Student: The target is GTP-dependent dephospho-CoA kinase from Candidatus Bathyarchaeota archaeon: MKIRRLTPTSRKKLQKPWGILIRGSPEQILEEFRKMVKEEKPSKIISVGDKVSQFLAAHGFPVHMFIVDGKVMRKPVVLSALSADEVLRVENPAGVITEQAFNTVMRAASRNRRIKIFVEGEEDLLAVPAALGAPEGAFLVYGQPGEGMVVVKVTAELKRLAREIYEEMEEVSKS

The starting nanobody, numbered sequentially along its chain, is: DVQLVESGGGLVQPGGSLRLSCAASESDAMNGKMAWYRQGPGEQRELVAVIKVLGATDYADSVKGRFTISRDNAKNMVYLLMSNLRPEDTAVYYCNRDRRGPWGQGTQVTVSS

Folding the sequences together gives this model.
Amino acid sequence: MKIRRLTPTSRKKLQKPWGILIRGSPEQILEEFRKMVKEEKPSKIISVGDKVSQFLAAHGFPVHMFIVDGKVMRKPVVLSALSADEVLRVENPAGVITEQAFNTVMRAASRNRRIKIFVEGEEDLLAVPAALGAPEGAFLVYGQPGEGMVVVKVTAELKRLAREIYEEMEEVSKS
Amino acid sequence: DVQLVESGGGLVQPGGSLRLSCAASESDAMNGKMAWYRQGPGEQRELVAVIKVLGATDYADSVKGRFTISRDNAKNMVYLLMSNLRPEDTAVYYCNRDRRGPWGQGTQVTVSS
């Protein structure tokens, strides 16, 4: 199985937010996000991370794909409120994107179903295949309410950046 | 392999501030979640703050609103800005890759009047 590993160059490209960073109280973040959804009318909403996924679901946003690892501060969390038509499981060790995880997220992001992806490992980098697979006009949301939530509009430019990051990651061959 | 070196601790009065630094010997250390832990006298090591590779953060309830974790991937550094310090924050502070690998020596923070 092929994996791609972060390099200093690809990791540096991930340091700044990919989209609009919303700060403030949970109530302020909610109000601002509702405005963005009303104005932009995203075709899909994809969330990466357990807390942001729970926040969006709890406030009634129609999240089409959740990418979660089932833990907050290394403690298991109950994700029953994250309803989905389909649940998929992938393995994604820290600092890499596995070929299996890449393909699963890419295909899921384009499908017309509600999907929950459980990640064994770290889910953060799977924002890359999510951006690549999502239709233009979708929102990709990550970060954490109260600490800063990033809302990314999926555009051709974002897909170009996500592809550059993925292609600059080092492909690792087992011998 | 990967070495993480903590610094910036010291003696501070209640209500004071400190910034802890964690230097990673290799850029690979910064490829995943980074975290700060602390261990008080006679206590077990506890998770204080986490920062994910895309910058999402989380905190223990006891430090929420007072501590800020950040990372600088270009410099291979992780930081913990501690403000409004309390005597119960007294501990040796360690950074780590989410409880992986060997622990460093840590940096002592003492909050005393």
């Amino acid at each position: 199985m092929k994996i791609r590993r972060l390099t200093p160059t690809s990791r540096k490209k991930l340091q700044k937010p990919w989209g609009i960073l919303i700060r403030g109280s949970p109530e302020q973040i909610l109000e601002e996000f509702r405005k963005m959804v009303k104005e932009e009318k995203p075709s899909k909403i994809i969330s990466v991370g357990d807390k942001v996924s729970q926040f969006l679901a709890a406030h009634g946003f129609p999240v089409h794909m959740f990418i979660v690892d089932g833990k907050v501060m290394r403690k298991p969390v109950v994700l029953s409120a994250l309803s989905a038509d389909e649940v998929l499981r992938v393995e994604n060790p820290a600092g890499v994107i596995t070929e299996q995880a890449f393909n699963t997220v890419m295909r899921a992001a384009s499908r017309n179903r509600r999907i929950k992806i459980f990640v064994e490992g770290e889910e953060d980098l799977l924002a890359v295949p999510a951006a690549l697979g999502a239709p233009e006009g979708a929102f990709l949301v990550y970060g954490q309410p109260g600490e800063g939530m990033v809302v990314v509009k999926v555009t051709a430019e974002l897909k170009r950046l996500a592809r550059e990051i993925y292609e600059e990651m080092e492909e690792v061959s087992k011998s | 392999d990967v070495q993480l070196v903590e610094s910036g601790g010291g003696l501070v009065q209640p209500g004071g501030s400190l910034r802890l630094s964690c230097a990673a010997s290799e850029s690979d250390a910064m490829n995943g979640k980074m975290a700060w832990y602390r261990q008080g006298p006679g206590e077990q090591r506890e998770l204080v703050a986490v920062i994910k590779v895309l910058g999402a953060t989380d905190y223990a309830d006891s430090v929420k609103g007072r501590f800020t974790i950040s990372r600088d991937n270009a410099k291979n550094m992780v930081y913990l800005l501690m403000s409004n310090l309390r005597p119960e924050d007294t501990a040796v502070y360690y950074c780590n890759r989410d409880r992986r690998g060997p622990w460093g020596q840590g940096t002592q923070v003492t909050v005393s009047s």

All structures and binding outcomes here come from computation, not experiment.

Is predicted binding tighter or looser after L54Y?

Tutor: Far looser. Leu54, in the binder's CDR2 loop, nestles against the target's Leu14, Asp124 and Tyr142. Tyrosine yields no reliable binding pose, perhaps because it is too large for that site.

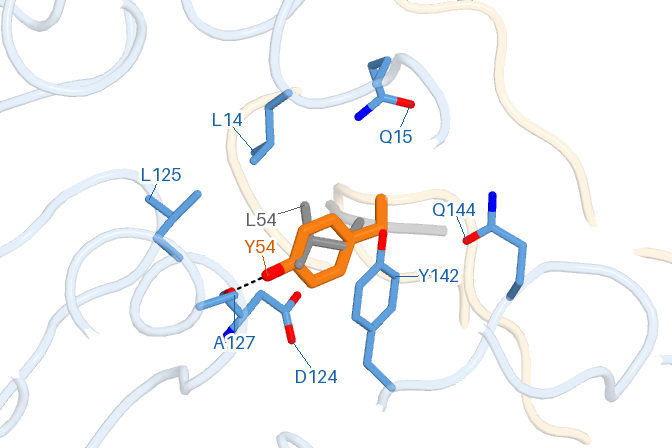
L54Y near target Leu14, Asp124 and Tyr142, with the old side chain gray, the new one orange and target residues blue. The close-ups each come from a single predicted structure, whose polar contacts are dashed; the text goes by what most predictions agree on, which may be fewer bonds.

Student: Sort G32M, in CDR1, into a predicted bin: stronger binder, weaker binder, or no change.

Tutor: Weaker binder. Glycine only grazes the target. Methionine reaches target Ala94, but binder Lys33 loses its backbone hydrogen bond to target Glu122.

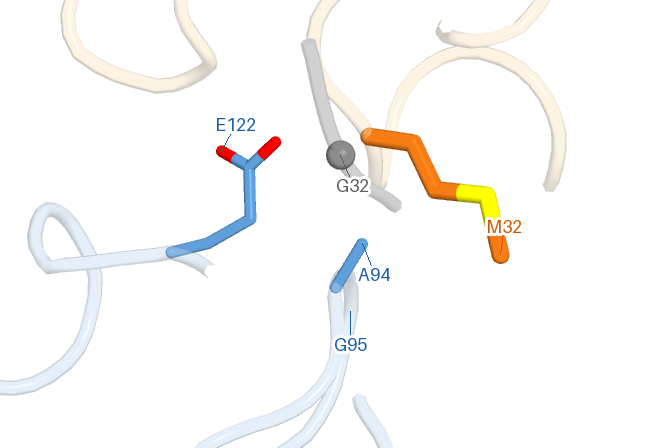
G32M beside target Ala94, Gly95 and Glu122.

Student: Would the G32Y variant be a stronger or a weaker candidate?

Tutor: Weaker, by prediction. The ring rests on target Ala94 and Gly95. Binder Lys33 switches its salt bridge from target Asp69 to Glu122, and again loses its backbone bond.

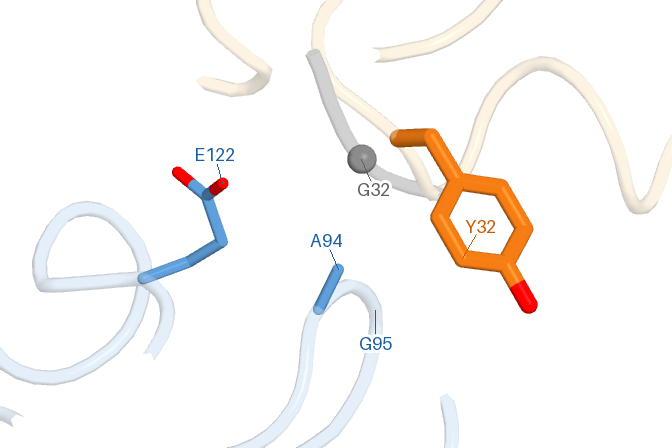
G32Y beside target Ala94, Gly95 and Glu122.

Student: Tighter or looser after N31D+D98E?

Tutor: Neither, really, as modelled. Binder Asp31 forms a salt bridge with target Arg11, where asparagine made a hydrogen bond, and adds a backbone bond to target Gly95. In CDR3, Glu98 loses aspartate's salt bridge to target Arg74. Gain and loss may cancel, and the parent stays.

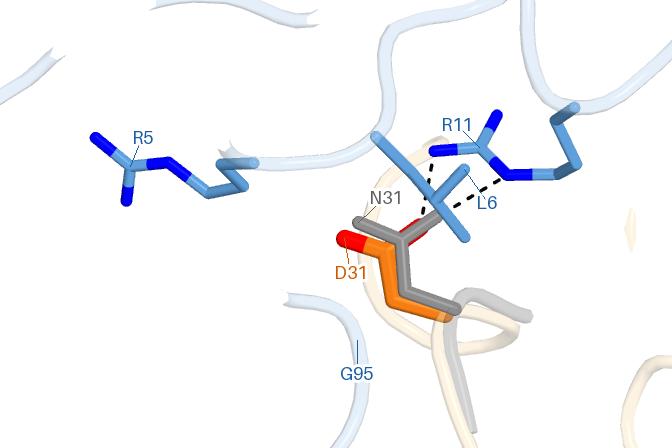
N31D among target Leu6, Arg11 and Gly95.

Student: Which bin does L54F fall into?

Tutor: Predicted weaker binder. Phenylalanine keeps leucine's packing partners and adds target Ala127, but the backbone bond to target Asp124 goes, as do two contacts with target Arg11, despite gains elsewhere. Both aromatics seem to fit less well than leucine.

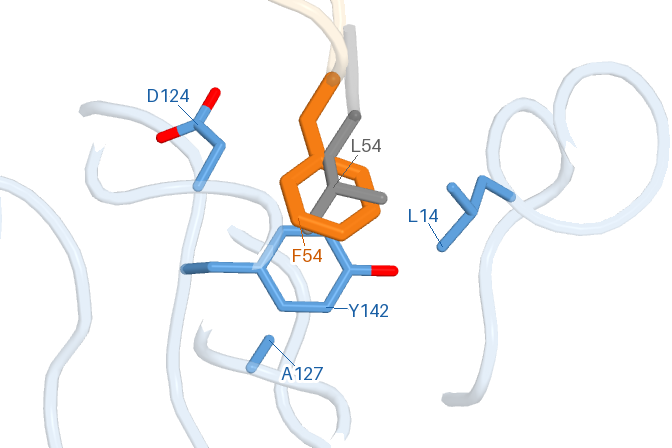
L54F among target Leu14, Asp124, Ala127 and Tyr142.

Student: Would R99K make a stronger or a weaker candidate?

Tutor: Neither; it is predicted to be equivalent. Either side chain at this CDR3 position only brushes target Arg74. Binder Lys33 loses its salt bridge to target Asp69 at no evident cost. The parent stays.

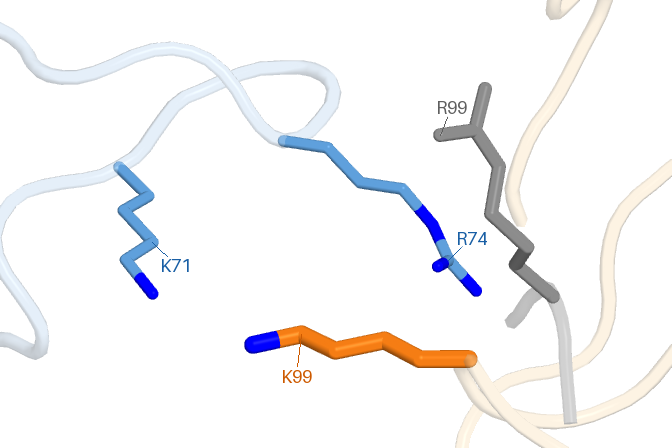
R99K near target Lys71 and Arg74.

Student: Tighter or looser after V50T+L54A?

Tutor: Looser, as computed. In CDR2, Thr50 gives up valine's contact with target Met73, and Ala54 hardly reaches the surface leucine covered. Lost hydrophobic packing is a likely cause, though neither edit can be singled out.

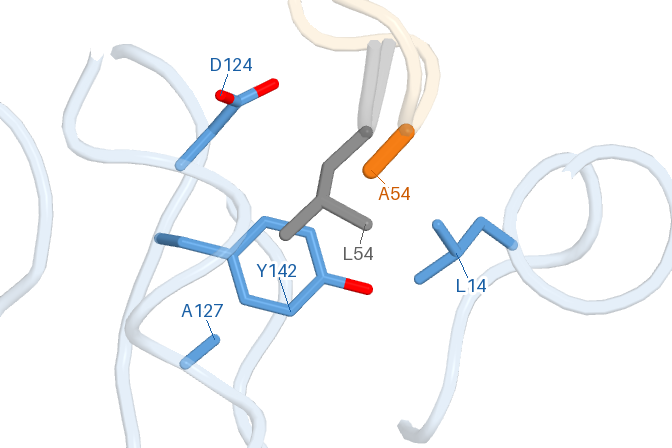
L54A facing target Leu14, Asp124 and Tyr142.

Student: How would you sort D28I?

Tutor: As a much weaker binder in the prediction, with no dependable pose. Asp28, in CDR1, only skims target Arg11, so its contacts don't explain this.

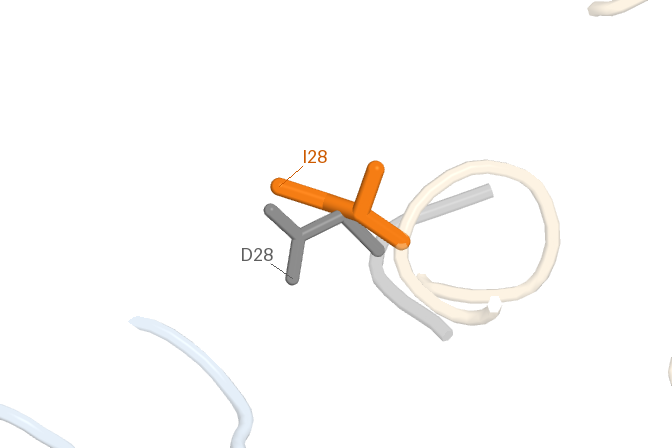
D28I, with no target residue near enough to draw.

Student: Is G32R a stronger or a weaker candidate?

Tutor: Far weaker, by prediction. Arginine touches target Ala94, but the binder loses Lys33's backbone bond to target Glu122 and Asp98's salt bridge to target Arg74. All three bulky replacements break that backbone bond, suggesting the loop needs glycine's small size or flexibility.

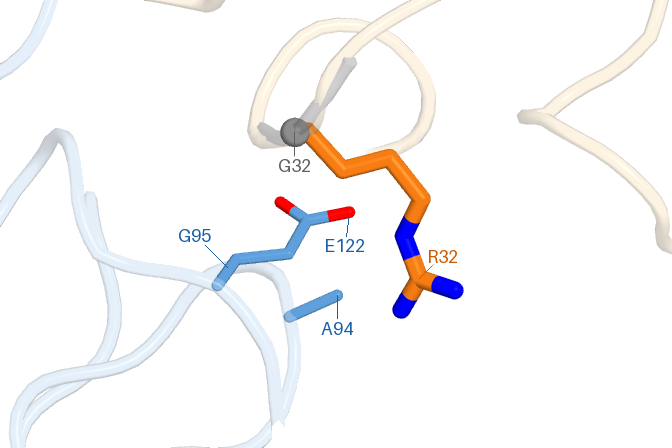
G32R beside target Ala94, Gly95 and Glu122.

Student: Tighter or looser after K33A?

Tutor: Tighter, as modelled, so this becomes the parent. This CDR1 position gives up its salt bridge to target Asp69 and its packing against target Glu122, yet keeps the backbone bond to Glu122. Perhaps confining a long, charged lysine costs more than its contacts repay.

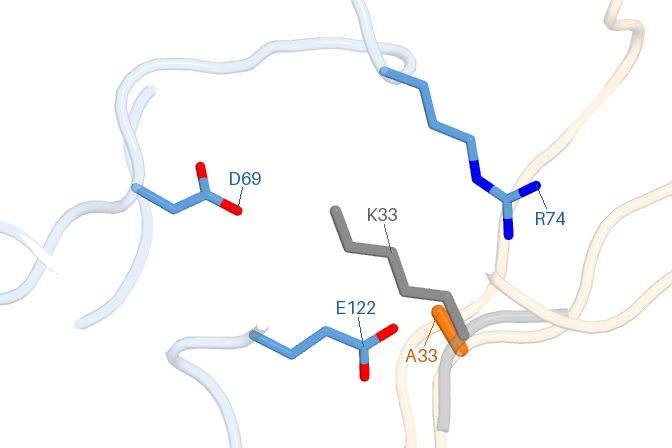
K33A near target Asp69, Arg74 and Glu122.

Student: Against that parent, which bin takes T57N?

Tutor: Much weaker binder, by prediction. In CDR2, threonine's faint contacts with target Gln144 and Glu147 vanish. Binder Ala56 also leaves target Gly143, and binder Arg71 approaches the similarly positive target Arg11. Those indirect changes may matter most.

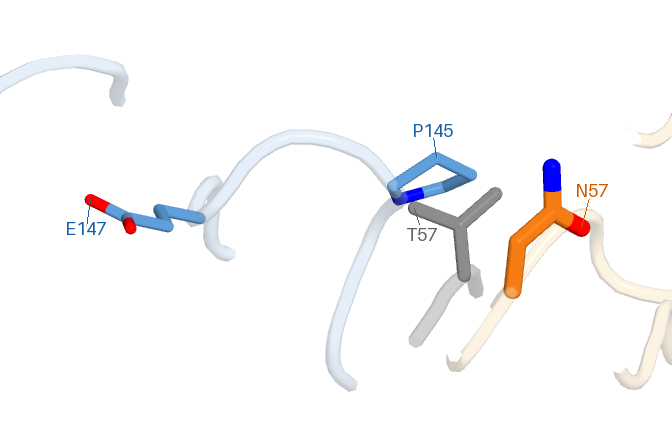
T57N near target Pro145 and Glu147.

Student: Would K52L+D58S be a stronger or a weaker candidate?

Tutor: Weaker, the prediction suggests. Two CDR2 salt bridges disappear: Lys52 with target Glu123, and Asp58 with target Lys51. Some packing survives, and binder Ser58 hydrogen-bonds to target Gln144, apparently without compensating. Either edit, or both, could be responsible.

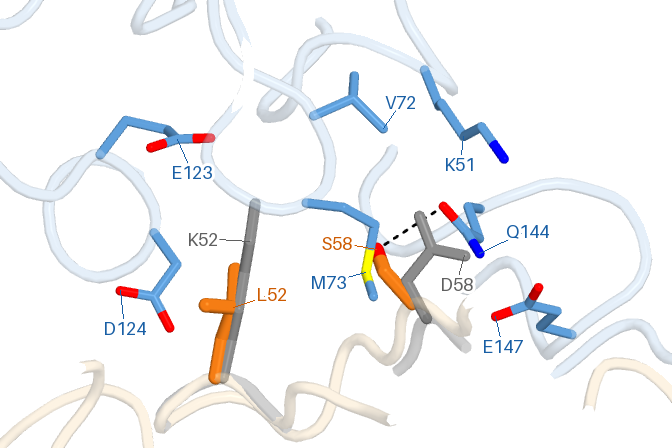
K52L+D58S among target Lys51, Met73, Glu123, Asp124 and Gln144.

Student: Tighter or looser after T57I?

Tutor: Neither, as computed, so threonine stays. Isoleucine makes the same glancing contacts with target Gln144 and Glu147. Both residues branch at the beta carbon and asparagine doesn't, so shape may count for more than polarity here.

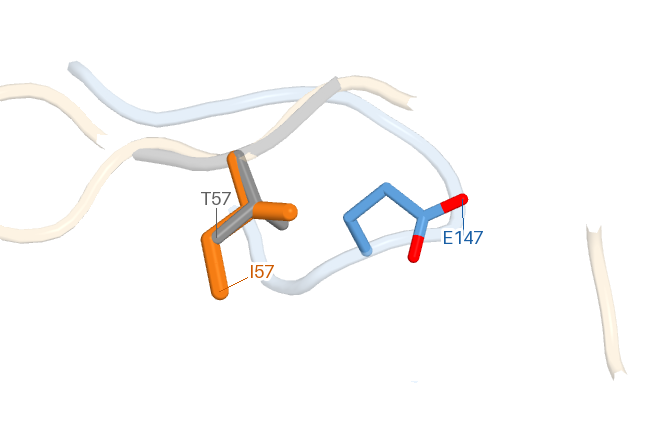
T57I beside target Glu147.

Student: Sort Y59H: stronger, weaker, or no change?

Tutor: Predicted stronger binder, and the edit joins K33A in the parent. In CDR2, tyrosine leans against target Glu147, whereas histidine hydrogen-bonds to it. A compact hydrogen-bond donor plausibly suits that carboxylate better.

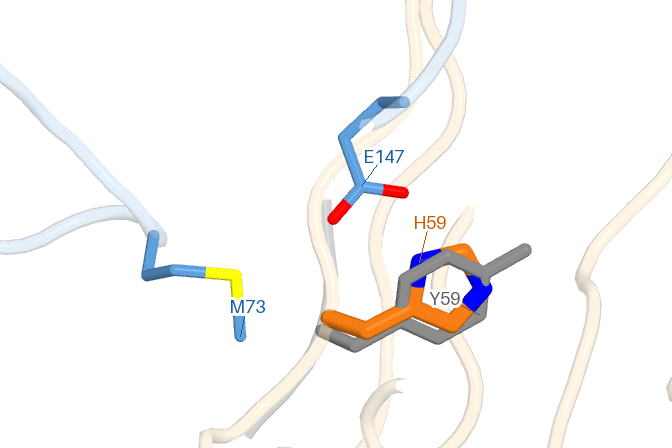
Y59H near target Met73 and Glu147.

Student: Would the N31T variant be stronger or weaker?

Tutor: Weaker, as modelled. Threonine still touches target Leu6, but lacks asparagine's hydrogen bonds to that residue's backbone and to target Arg11. Binder Met30 and Asn76 also let go of that arginine. Threonine's shorter reach may be the reason.

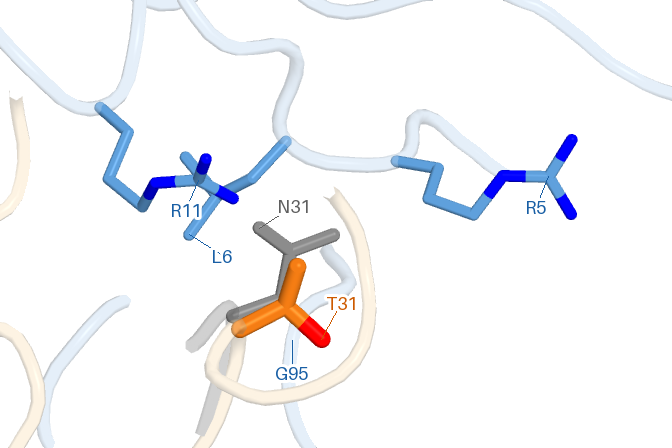
N31T among target Leu6, Arg11 and Gly95.

Student: Tighter or looser after N31D+G55A?

Tutor: Far looser, by prediction. Binder Asp31 forms a salt bridge with target Arg11 but cannot donate asparagine's hydrogen bond to target Leu6. In CDR2, Ala55 loses glycine's light touch on target Asp124, and framework bonds to target Arg74 and Gln15 disappear. N31D was tolerated earlier, which casts suspicion on G55A, but the parent and partner edit differed then.

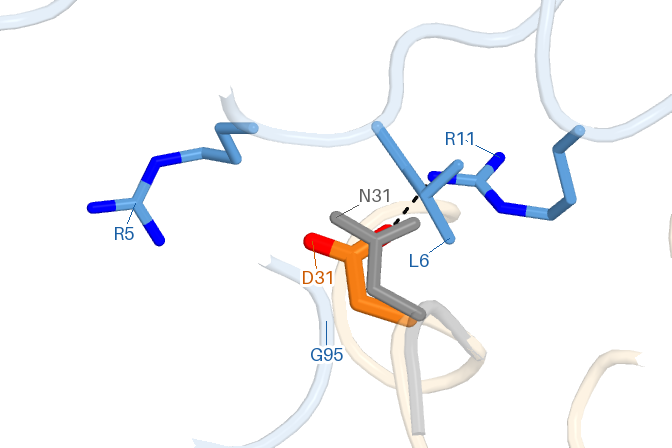
N31D among target Arg5, Leu6, Arg11 and Gly95.

Student: Which bin for R97K+D98S?

Tutor: Predicted stronger binder, and both CDR3 edits are kept. Lys97 retains arginine's backbone bond to target Arg74, and Ser98 only grazes that residue, as aspartate does in the parent. The contacts don't explain the gain or show which edit provides it.

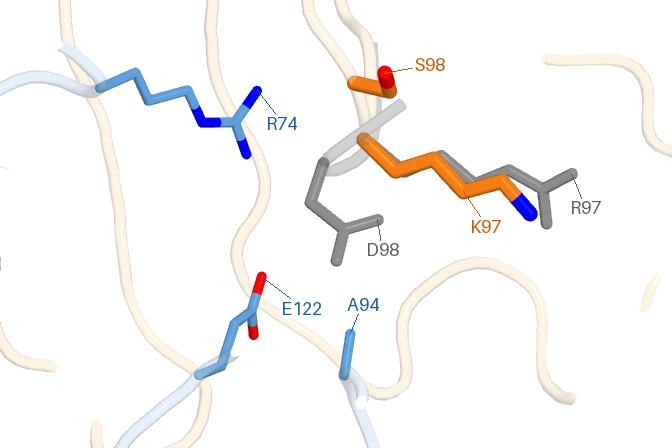
R97K+D98S near target Arg74, Ala94 and Glu122.

Student: Which design comes out best overall?

Tutor: K33A+Y59H+R97K+D98S, predicted to bind far better than the start, with a confidently modelled interface: DVQLVESGGGLVQPGGSLRLSCAASESDAMNGAMAWYRQGPGEQRELVAVIKVLGATDHADSVKGRFTISRDNAKNMVYLLMSNLRPEDTAVYYCNKSRRGPWGQGTQVTVSS

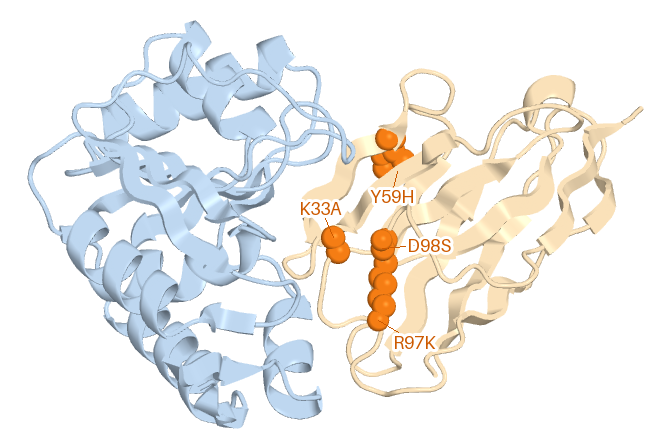
The final complex, with the target pale blue, the binder pale orange and side chains that differ from the start as orange spheres.

Student: What does this target want from a binder?

Tutor: The predictions favor a CDR2 that combines aliphatic packing with matched charges. Binder Val53 and Leu54 cover target Leu14 and Leu125 while their backbones bond to target Asp124. Around them, binder Lys52 and Asp58 pair with target Glu123 and Lys51, and binder His59 hydrogen-bonds to target Glu147.

In CDR1 they favor Asn31, bonding to target Leu6 and Arg11, followed by the small Gly32 and Ala33, which preserve the backbone bond to target Glu122. Binder Leu47 and Val50 supply hydrophobic contact around target Met73 and Arg74, and in CDR3 Lys97 and Ser98 are favored as a pair.

They disfavor aromatics at binder position 54, bulk at 32, isoleucine at 28, threonine at 31 and asparagine at 57, where a beta-branched residue seems to fit. They also weigh against the N31D+G55A pair, against reducing the packing at 50 and 54 together, and against removing both CDR2 salt bridges.